# Fitting a nanobody to the strands and helices of eL20

An asparagine on a β-strand lay in the middle of the site studied here, flanked in sequence by a leucine and an isoleucine. It belonged to the target, the archaeal large ribosomal subunit protein eL20, and offered a polar amide beside two hydrophobic side chains.

Target sequence: MAKIFRITGIMSKKGKDPLYFRKEYKALKPEDALEILYSEFGGRYKVKRSRIKILNIEEIKPEDVTDPVLKKLVTA

Starting nanobody (VHH): EVQLLESGGGEVQPGGSLRLSCAASGSTIEYNMMSWYRQAPGKQREWVSTIVFLGDTDYAESVKGRFTISRDNAKNTLYLQMSSLRAEDTAVYYCARYSDSPSGSTLEPKYWGQGTLVTVKP

In silico complex, binder last:
């Protein structure tokens, strides 16, 4: 049964200030959401896992989703 | 519902040691940012230490080298190992679990325990 996970962390790039990020993913387990995050950041943004610090992963309800696209998909 | 219950407080002589526990129920804490705070009589509550997912830790300057935060995921319990205790460490100690604010982009403490009293005798 799929759930919604919010991952909060810090991403760094060489020569740049660290950036806080919030990403929300539909996944079965927190580990699955992490793999989606790492794939997205690696593939789309060219950010390796070693530059990503995960602070918090929490399960959230559909009404608490802040990503506009995901919110439309998970709320009626 | 997440519930946090601190224990392990008591009286101790200066230079002594105590280990505080924060047993969590209702949800696992393995993936969460967790902290210890303390409040001395007549003072505002102050941050003591934080542990994040995957074990990175940070400490207030006043406790560095003396206090160690840790987590046992199998027991779903957060710990604060305190050593070299001083009179100024006398306080009620609280554990806290962070959650992201719906209106903000920052993690903040959302769930608090009832506190456990630590008294370091003069």
């Amino acid at each position: 049964m799929a759930k919604i996970f919010r991952i909060t962390g810090i991403m760094s790039k060489k020569g740049k200030d660290p950036l806080y990020f919030r990403k929300e993913y539909k996944a079965l387990k927190p580990e699955d959401a992490l793999e989606i995050l790492y794939s997205e950041f690696g593939g789309r943004y060219k950010v390796k896992r070693s530059r990503i610090k995960i602070l918090n992963i929490e399960e959230i309800k559909p009404e608490d989703v802040t990503d506009p696209v995901l919110k439309k998909l998970v709320t009626a | 519902e997440v519930q946090l219950l601190e224990s392990g407080g008591g009286e101790v002589q200066p230079g002594g040691s105590l280990r505080l526990s924060c047993a969590a129920s209702g949800s696992t804490i393995e993936y969460n940012m967790m902290s210890w705070y303390r409040q001395a009589p007549g003072k505002q509550r102050e941050w003591v230490s934080t542990i994040v997912f995957l074990g990175d830790t940070d400490y207030a300057e006043s406790v560095k080298g003396r206090f160690t935060i840790s987590r046992d995921n199998a027991k779903n319990t957060l710990y604060l190992q305190m050593s070299s205790l001083r009179a100024e460490d006398t306080a009620v100690y609280y554990c806290a679990r962070y959650s992201d604010s719906p209106s903000g982009s920052t993690l903040e403490p959302k769930y608090w325990g009832q506190g456990t009293l630590v008294t370091v005798k003069p």

All structures and outcomes below were computed, so statements about binding describe how good an interface was predicted to be, with no experiment behind them. Each step mutated the parent sequence, meaning the best design up to that point. Residues are numbered sequentially along each chain, without an antibody numbering scheme.

## The strand around target N56

The first step was N32T in CDR1. Binder N32 had hydrogen-bonded to target N56 and to the backbone of target I57. The variant was predicted to bind far more weakly and was set aside. It could not be placed reliably on the target, so its contacts were unknown. Threonine branches at the β-carbon, and that bulk close to the main chain may have fitted the loop poorly.

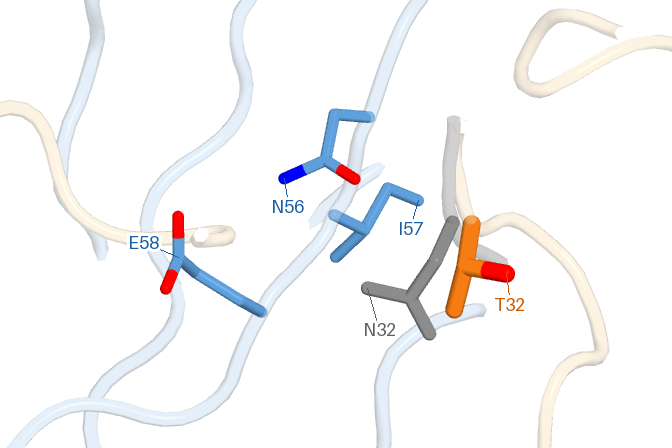
N32T is overlaid on the parent's pose near target N56, I57 and E58, with the old side chain gray, the new one orange and target residues blue. Dashes in these pictures mark polar contacts in a single prediction; the text counts only contacts that most of the models share.

Next came L107F in CDR3, where the binder's leucine rested against target T8, L55 and N56. This variant was expected to be a much weaker binder, and leucine stayed. No dependable binding geometry emerged. Phenylalanine is also hydrophobic, but its larger, rigid ring probably could not occupy the same space.

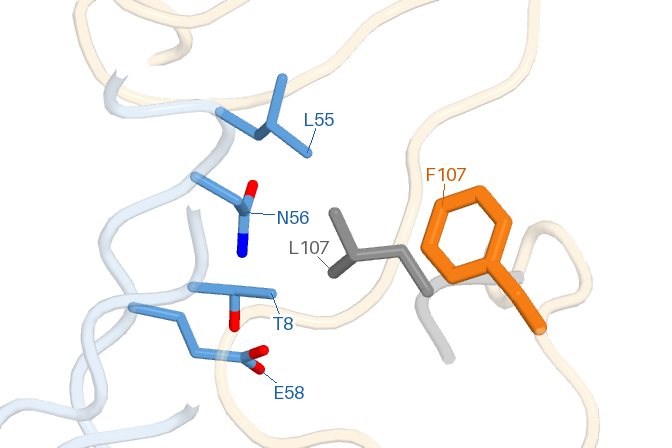
L107F is overlaid on the parent's pose beside target T8, L55, N56 and E58.

## CDR2, CDR1 and the helical side of the site

L54Q changed a CDR2 leucine that had made no lasting contact with the target. The variant was predicted to bind more tightly and became the parent sequence. Binder Q54 hydrogen-bonded to target Y38 and to the backbone of target I54, while also packing against that isoleucine. The main chains of binder Q54 and target I54 formed a further hydrogen bond. Glutamine's amide can both donate and accept hydrogen bonds, which likely let it engage polar groups that leucine could not use.

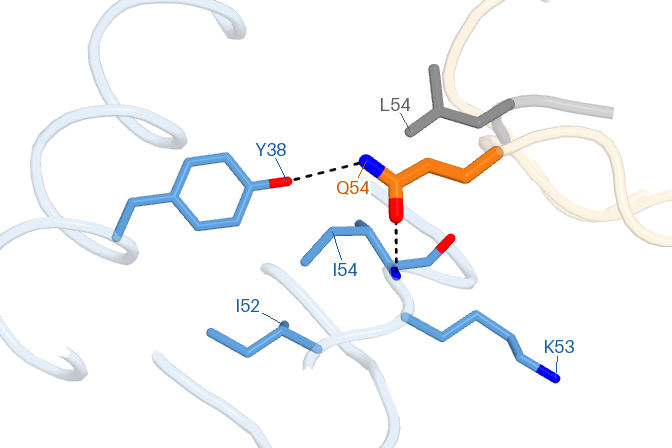
L54Q is shown with target Y38, I52, K53 and I54.

The following step combined E30R + V52I. Binder E30 had no consistent partner, while binder V52 lay against target L55. The pair was expected to make a stronger binder, and both mutations were carried forward. Binder R30 only grazed target E31, whereas binder I52 reached target K53 as well as L55. Binder D56 stopped packing against target K53 but kept its salt bridge. The extra carbon of isoleucine may have filled space, and the charge reversal may have suited the nearby target glutamate, but the two effects could not be separated.

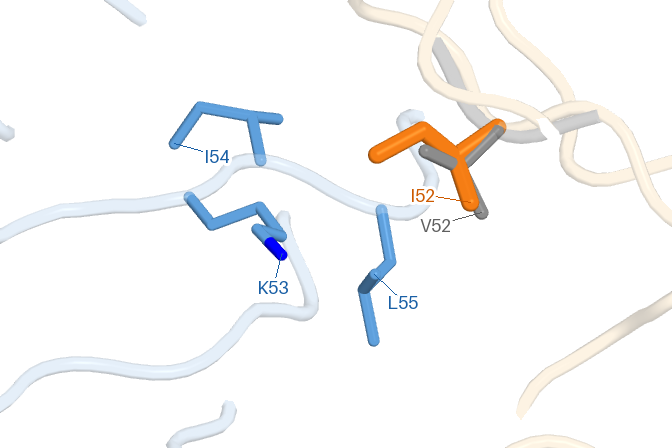
V52I is shown with target K53, I54 and L55.

R30K then exchanged the binder arginine that brushed target E31 for another basic residue. Predicted binding was essentially unchanged, so the parent sequence kept arginine. Lysine made the same marginal contact, suggesting that this peripheral position had no particular need for a guanidinium group.

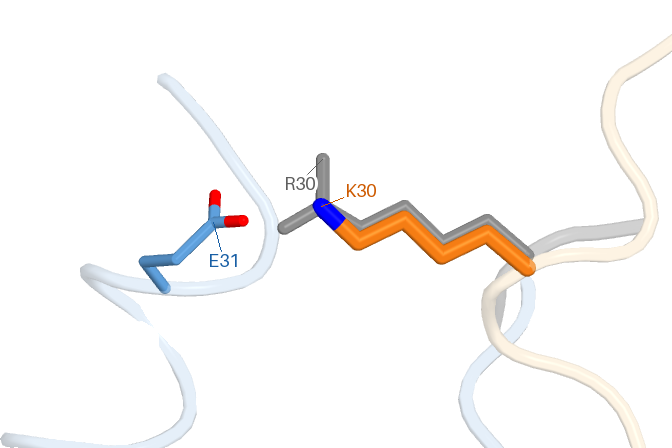
R30K is shown beside target E31.

Y31T altered the neighboring CDR1 position. Binder Y31 packed against target P30, E31 and I57, hydrogen-bonded to E31, and shared a main-chain hydrogen bond with I57. Far weaker binding was predicted, and tyrosine was retained. The variant had no trustworthy placement on the target. Threonine has a hydroxyl too, but was probably too short to span the target's helix and strand as the ring had.

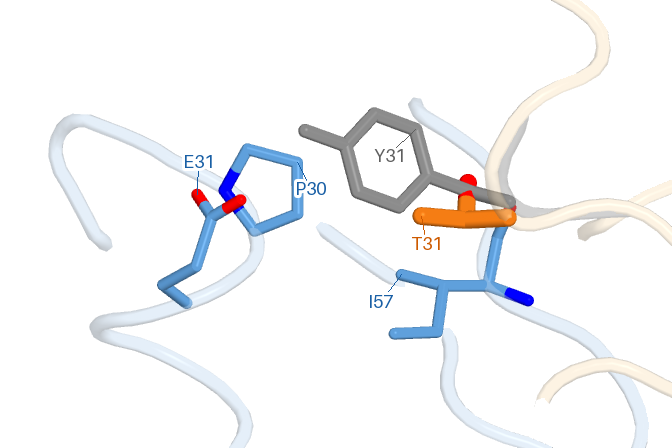
Y31T is overlaid on the parent's pose with target P30, E31 and I57.

## CDR3 and the target's arginines

P102G replaced a CDR3 proline that only skimmed target R22. The result was expected to be a stronger binder and became the new parent sequence. Binder G102 itself made just faint contact with target R6, R22 and T66, but its neighbors gained more. The backbone of binder D100 hydrogen-bonded to target R6, and binder S105 and L107 settled against target Y20. Proline restricts the main chain, so glycine plausibly freed the loop to lie better across the strands.

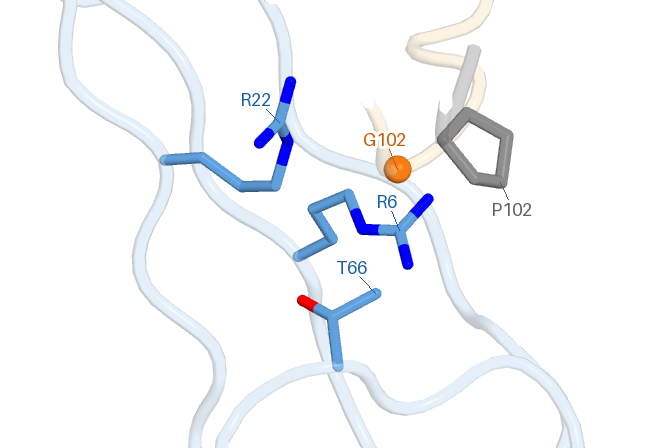
P102G is shown with target R6, R22 and T66.

D100G + S101Y changed two adjacent loop residues. Binder D100 formed salt bridges with target R6 and R22, packed against both and against T8, and hydrogen-bonded to Y20. Its backbone also bonded to target R6 and E58. Binder S101 lightly touched target R6. This variant was predicted to bind more weakly and was not kept.

Binder G100 made backbone hydrogen bonds to target R6, R22 and E58, while binder Y101 still hardly reached R6. Binder S105 and L107 lost their packing on target Y20, although L107 regained target T8. Removing a carboxylate from beside two arginines was a likely cost, but the added tyrosine may have contributed.

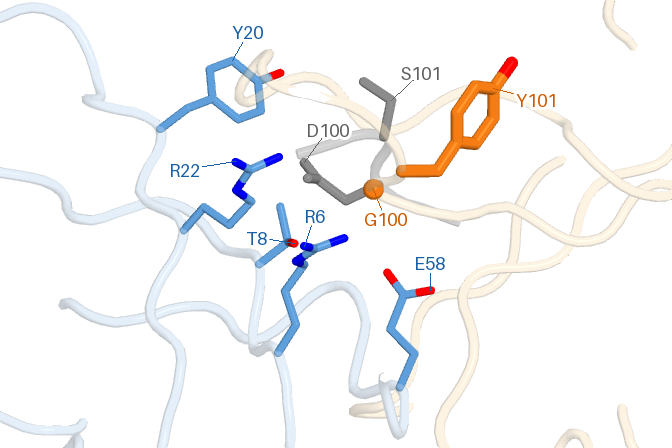
D100G + S101Y is shown with target R6, T8, Y20, R22 and E58.

## The CDR1 and CDR3 contact patches

Y31S + G102N involved both loops. Binder Y31 lay across target P30, E31 and I57, and binder G102 sat at the fringe of target R6, R22 and T66. The double mutant was expected to be a far weaker binder, leaving the parent sequence in place. Its position on the target was too uncertain for contacts to be assigned. Loss of the ring would fit the Y31T result, although G102N was never tested alone.

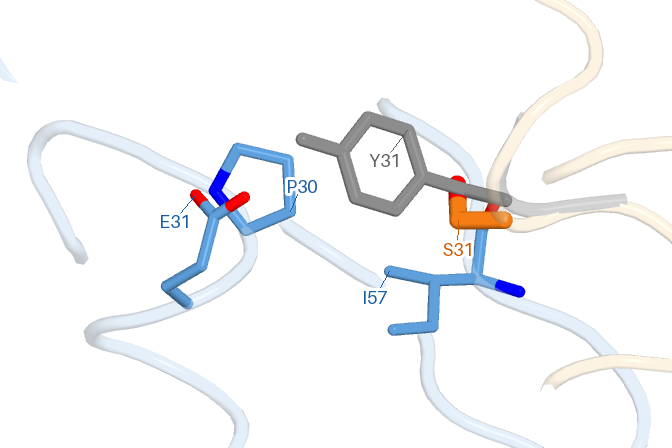
Y31S is overlaid on the parent's pose near target P30, E31 and I57.

G104L added a side chain to a binder residue whose backbone hydrogen-bonded to target R22. The variant was predicted to bind about as tightly as before, and glycine remained. Binder L104 merely brushed target R22, and binder L107 no longer packed against target Y20. Neither lost contact seemed to be essential.

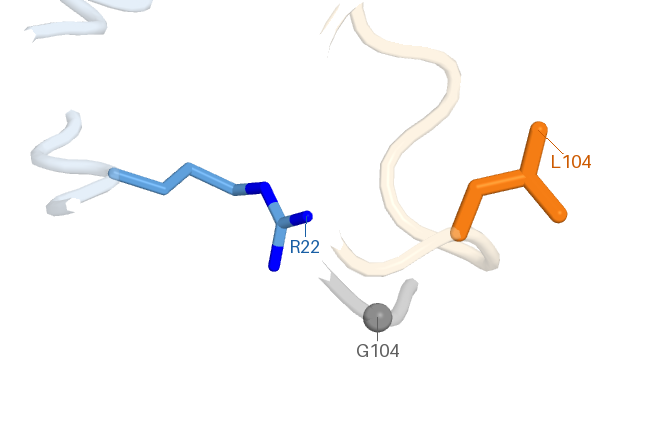
G104L is shown beside target R22.

In N32S + S105R, the first mutation replaced the binder asparagine bonded to target N56 and the I57 backbone, and the second replaced the serine resting on target Y20. Expected binding hardly moved, and neither mutation was adopted. Binder S32 made only slight contact with target L55 and N56, as did binder R105 with target Y20 and R22. The asparagine's hydrogen bonds thus appeared dispensable in this setting. That pointed to threonine's branched shape as the trouble with N32T, though S105R or the mutations acquired since then could have compensated here.

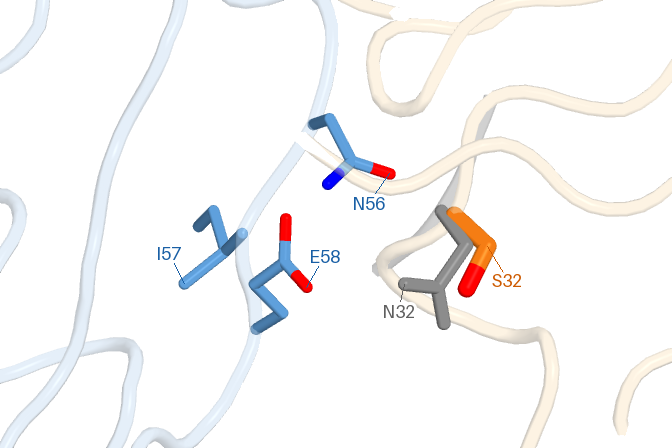
N32S is shown with target N56, I57 and E58.

Y31I put an aliphatic side chain in place of the binder ring that covered target P30 and I57 and hydrogen-bonded to E31. This variant was predicted to bind much more weakly and was dropped. No convincing complex was obtained. Hydrophobic character alone apparently could not stand in for tyrosine's flat surface and distant hydroxyl.

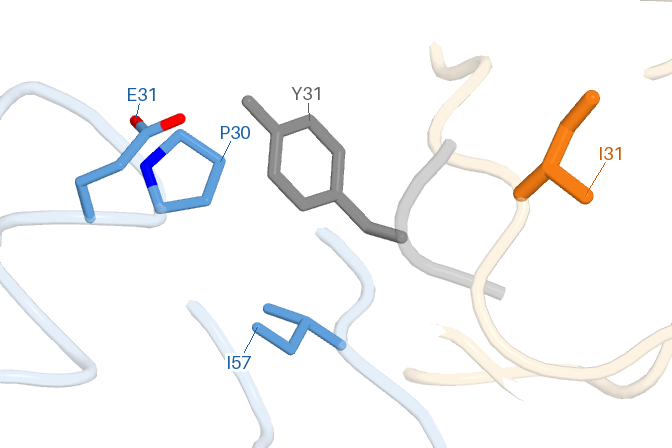
Y31I is overlaid on the parent's pose with target P30, E31 and I57.

S103D + S105A replaced two CDR3 serines. The backbone of binder S103 had bonded to target R22, and binder S105 had leaned on target Y20. The variant was expected to be a comparable binder, so the parent sequence stood. Binder D103 found no stable partner, while the backbone of A105 now bonded to target R22 and binder L107 gained target T8. Binder D100 lost its salt bridge to target R6, and binder G104 its bond to target R22. The loop seemed able to trade one set of contacts for another of similar value.

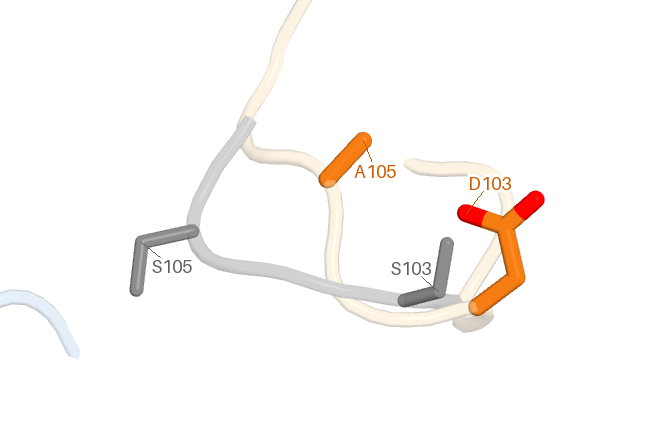
S103D + S105A is shown with the parent overlaid on the variant's pose.

L107S placed a small polar residue where the binder's leucine packed against target Y20, L55 and N56. The prediction was for far weaker binding, and the mutation was discarded. Serine held no steady contact. Binder G104 also lost its bond to target R22, and binder S105 its packing on target Y20, suggesting that leucine had helped to seat the loop.

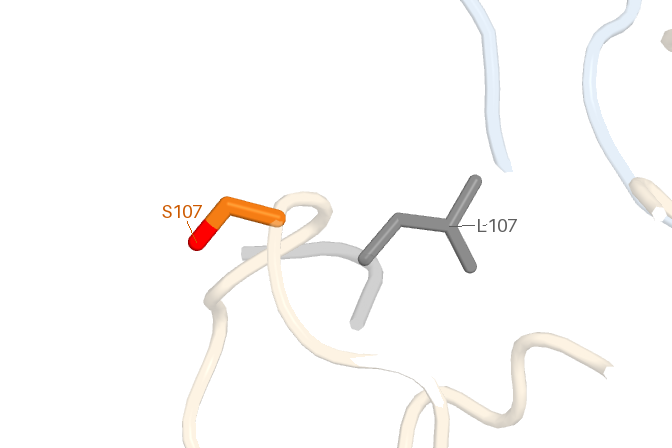
L107S is shown with the parent overlaid on the variant's pose.

L107A shortened the same leucine, with its contacts to target Y20, L55 and N56, to a methyl group. It too was expected to be a much weaker binder and was not carried forward. Alanine failed to engage the target, although the other contacts survived. Taken with serine and phenylalanine, this implied that leucine's own packing mattered and depended on its size and shape.

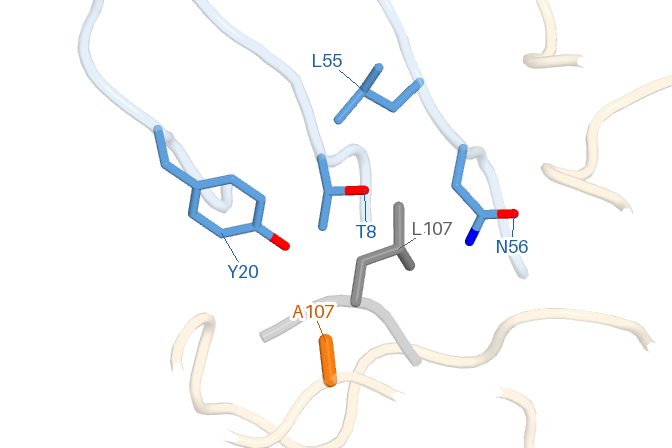
L107A is shown with target T8, Y20, L55 and N56.

Y31L substituted leucine for the binder tyrosine that contacted target P30, E31 and I57. The variant was predicted to bind far more weakly, so tyrosine stayed. Its orientation on the target could not be established. Leucine lacks the β-branch of threonine and isoleucine, so the missing ring, its hydroxyl or both offered the likeliest explanation across the substitutions at this position.

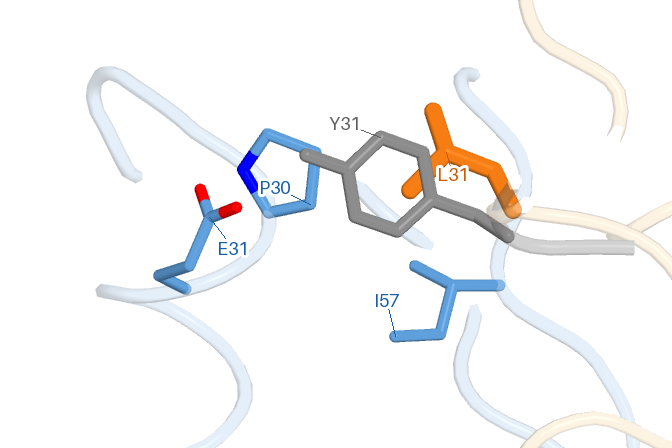
Y31L is overlaid on the parent's pose beside target P30, E31 and I57.

## The whole interface

The best design overall carried E30R + V52I + L54Q + P102G. It was predicted to bind far more tightly than the starting nanobody, and its interface was modelled with confidence.

Final sequence: EVQLLESGGGEVQPGGSLRLSCAASGSTIRYNMMSWYRQAPGKQREWVSTIIFQGDTDYAESVKGRFTISRDNAKNTLYLQMSSLRAEDTAVYYCARYSDSGSGSTLEPKYWGQGTLVTVKP

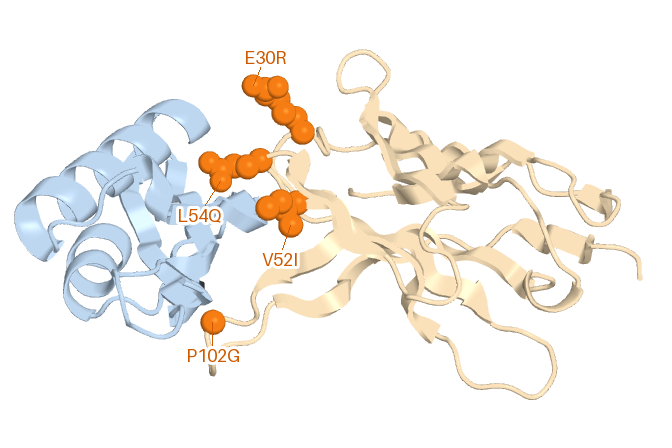
The final complex is shown with the target pale blue, the binder pale orange and the side chains that differ from the start as orange spheres.

The predictions most clearly favored two binder anchors: tyrosine at position 31, spanning target P30, E31 and I57, and leucine at 107, against target Y20, L55 and N56. In CDR2 they favored a hydrogen-bonding glutamine at 54, facing target Y38 and the I54 backbone. Isoleucine at binder position 52 was favored jointly with a basic residue at 30. Binder M33, F53, D56 and S99 also made contacts but were never varied.

In CDR3, the predictions favored a flexible glycine over proline at 102 and, less certainly, an aspartate at 100 to meet target R6 and R22. Binder positions 103 to 105 tolerated the mutations tried. The changes to avoid, by the same predictions, were small or aliphatic residues at binder position 31, threonine at 32, and either a small side chain or a phenylalanine ring at 107.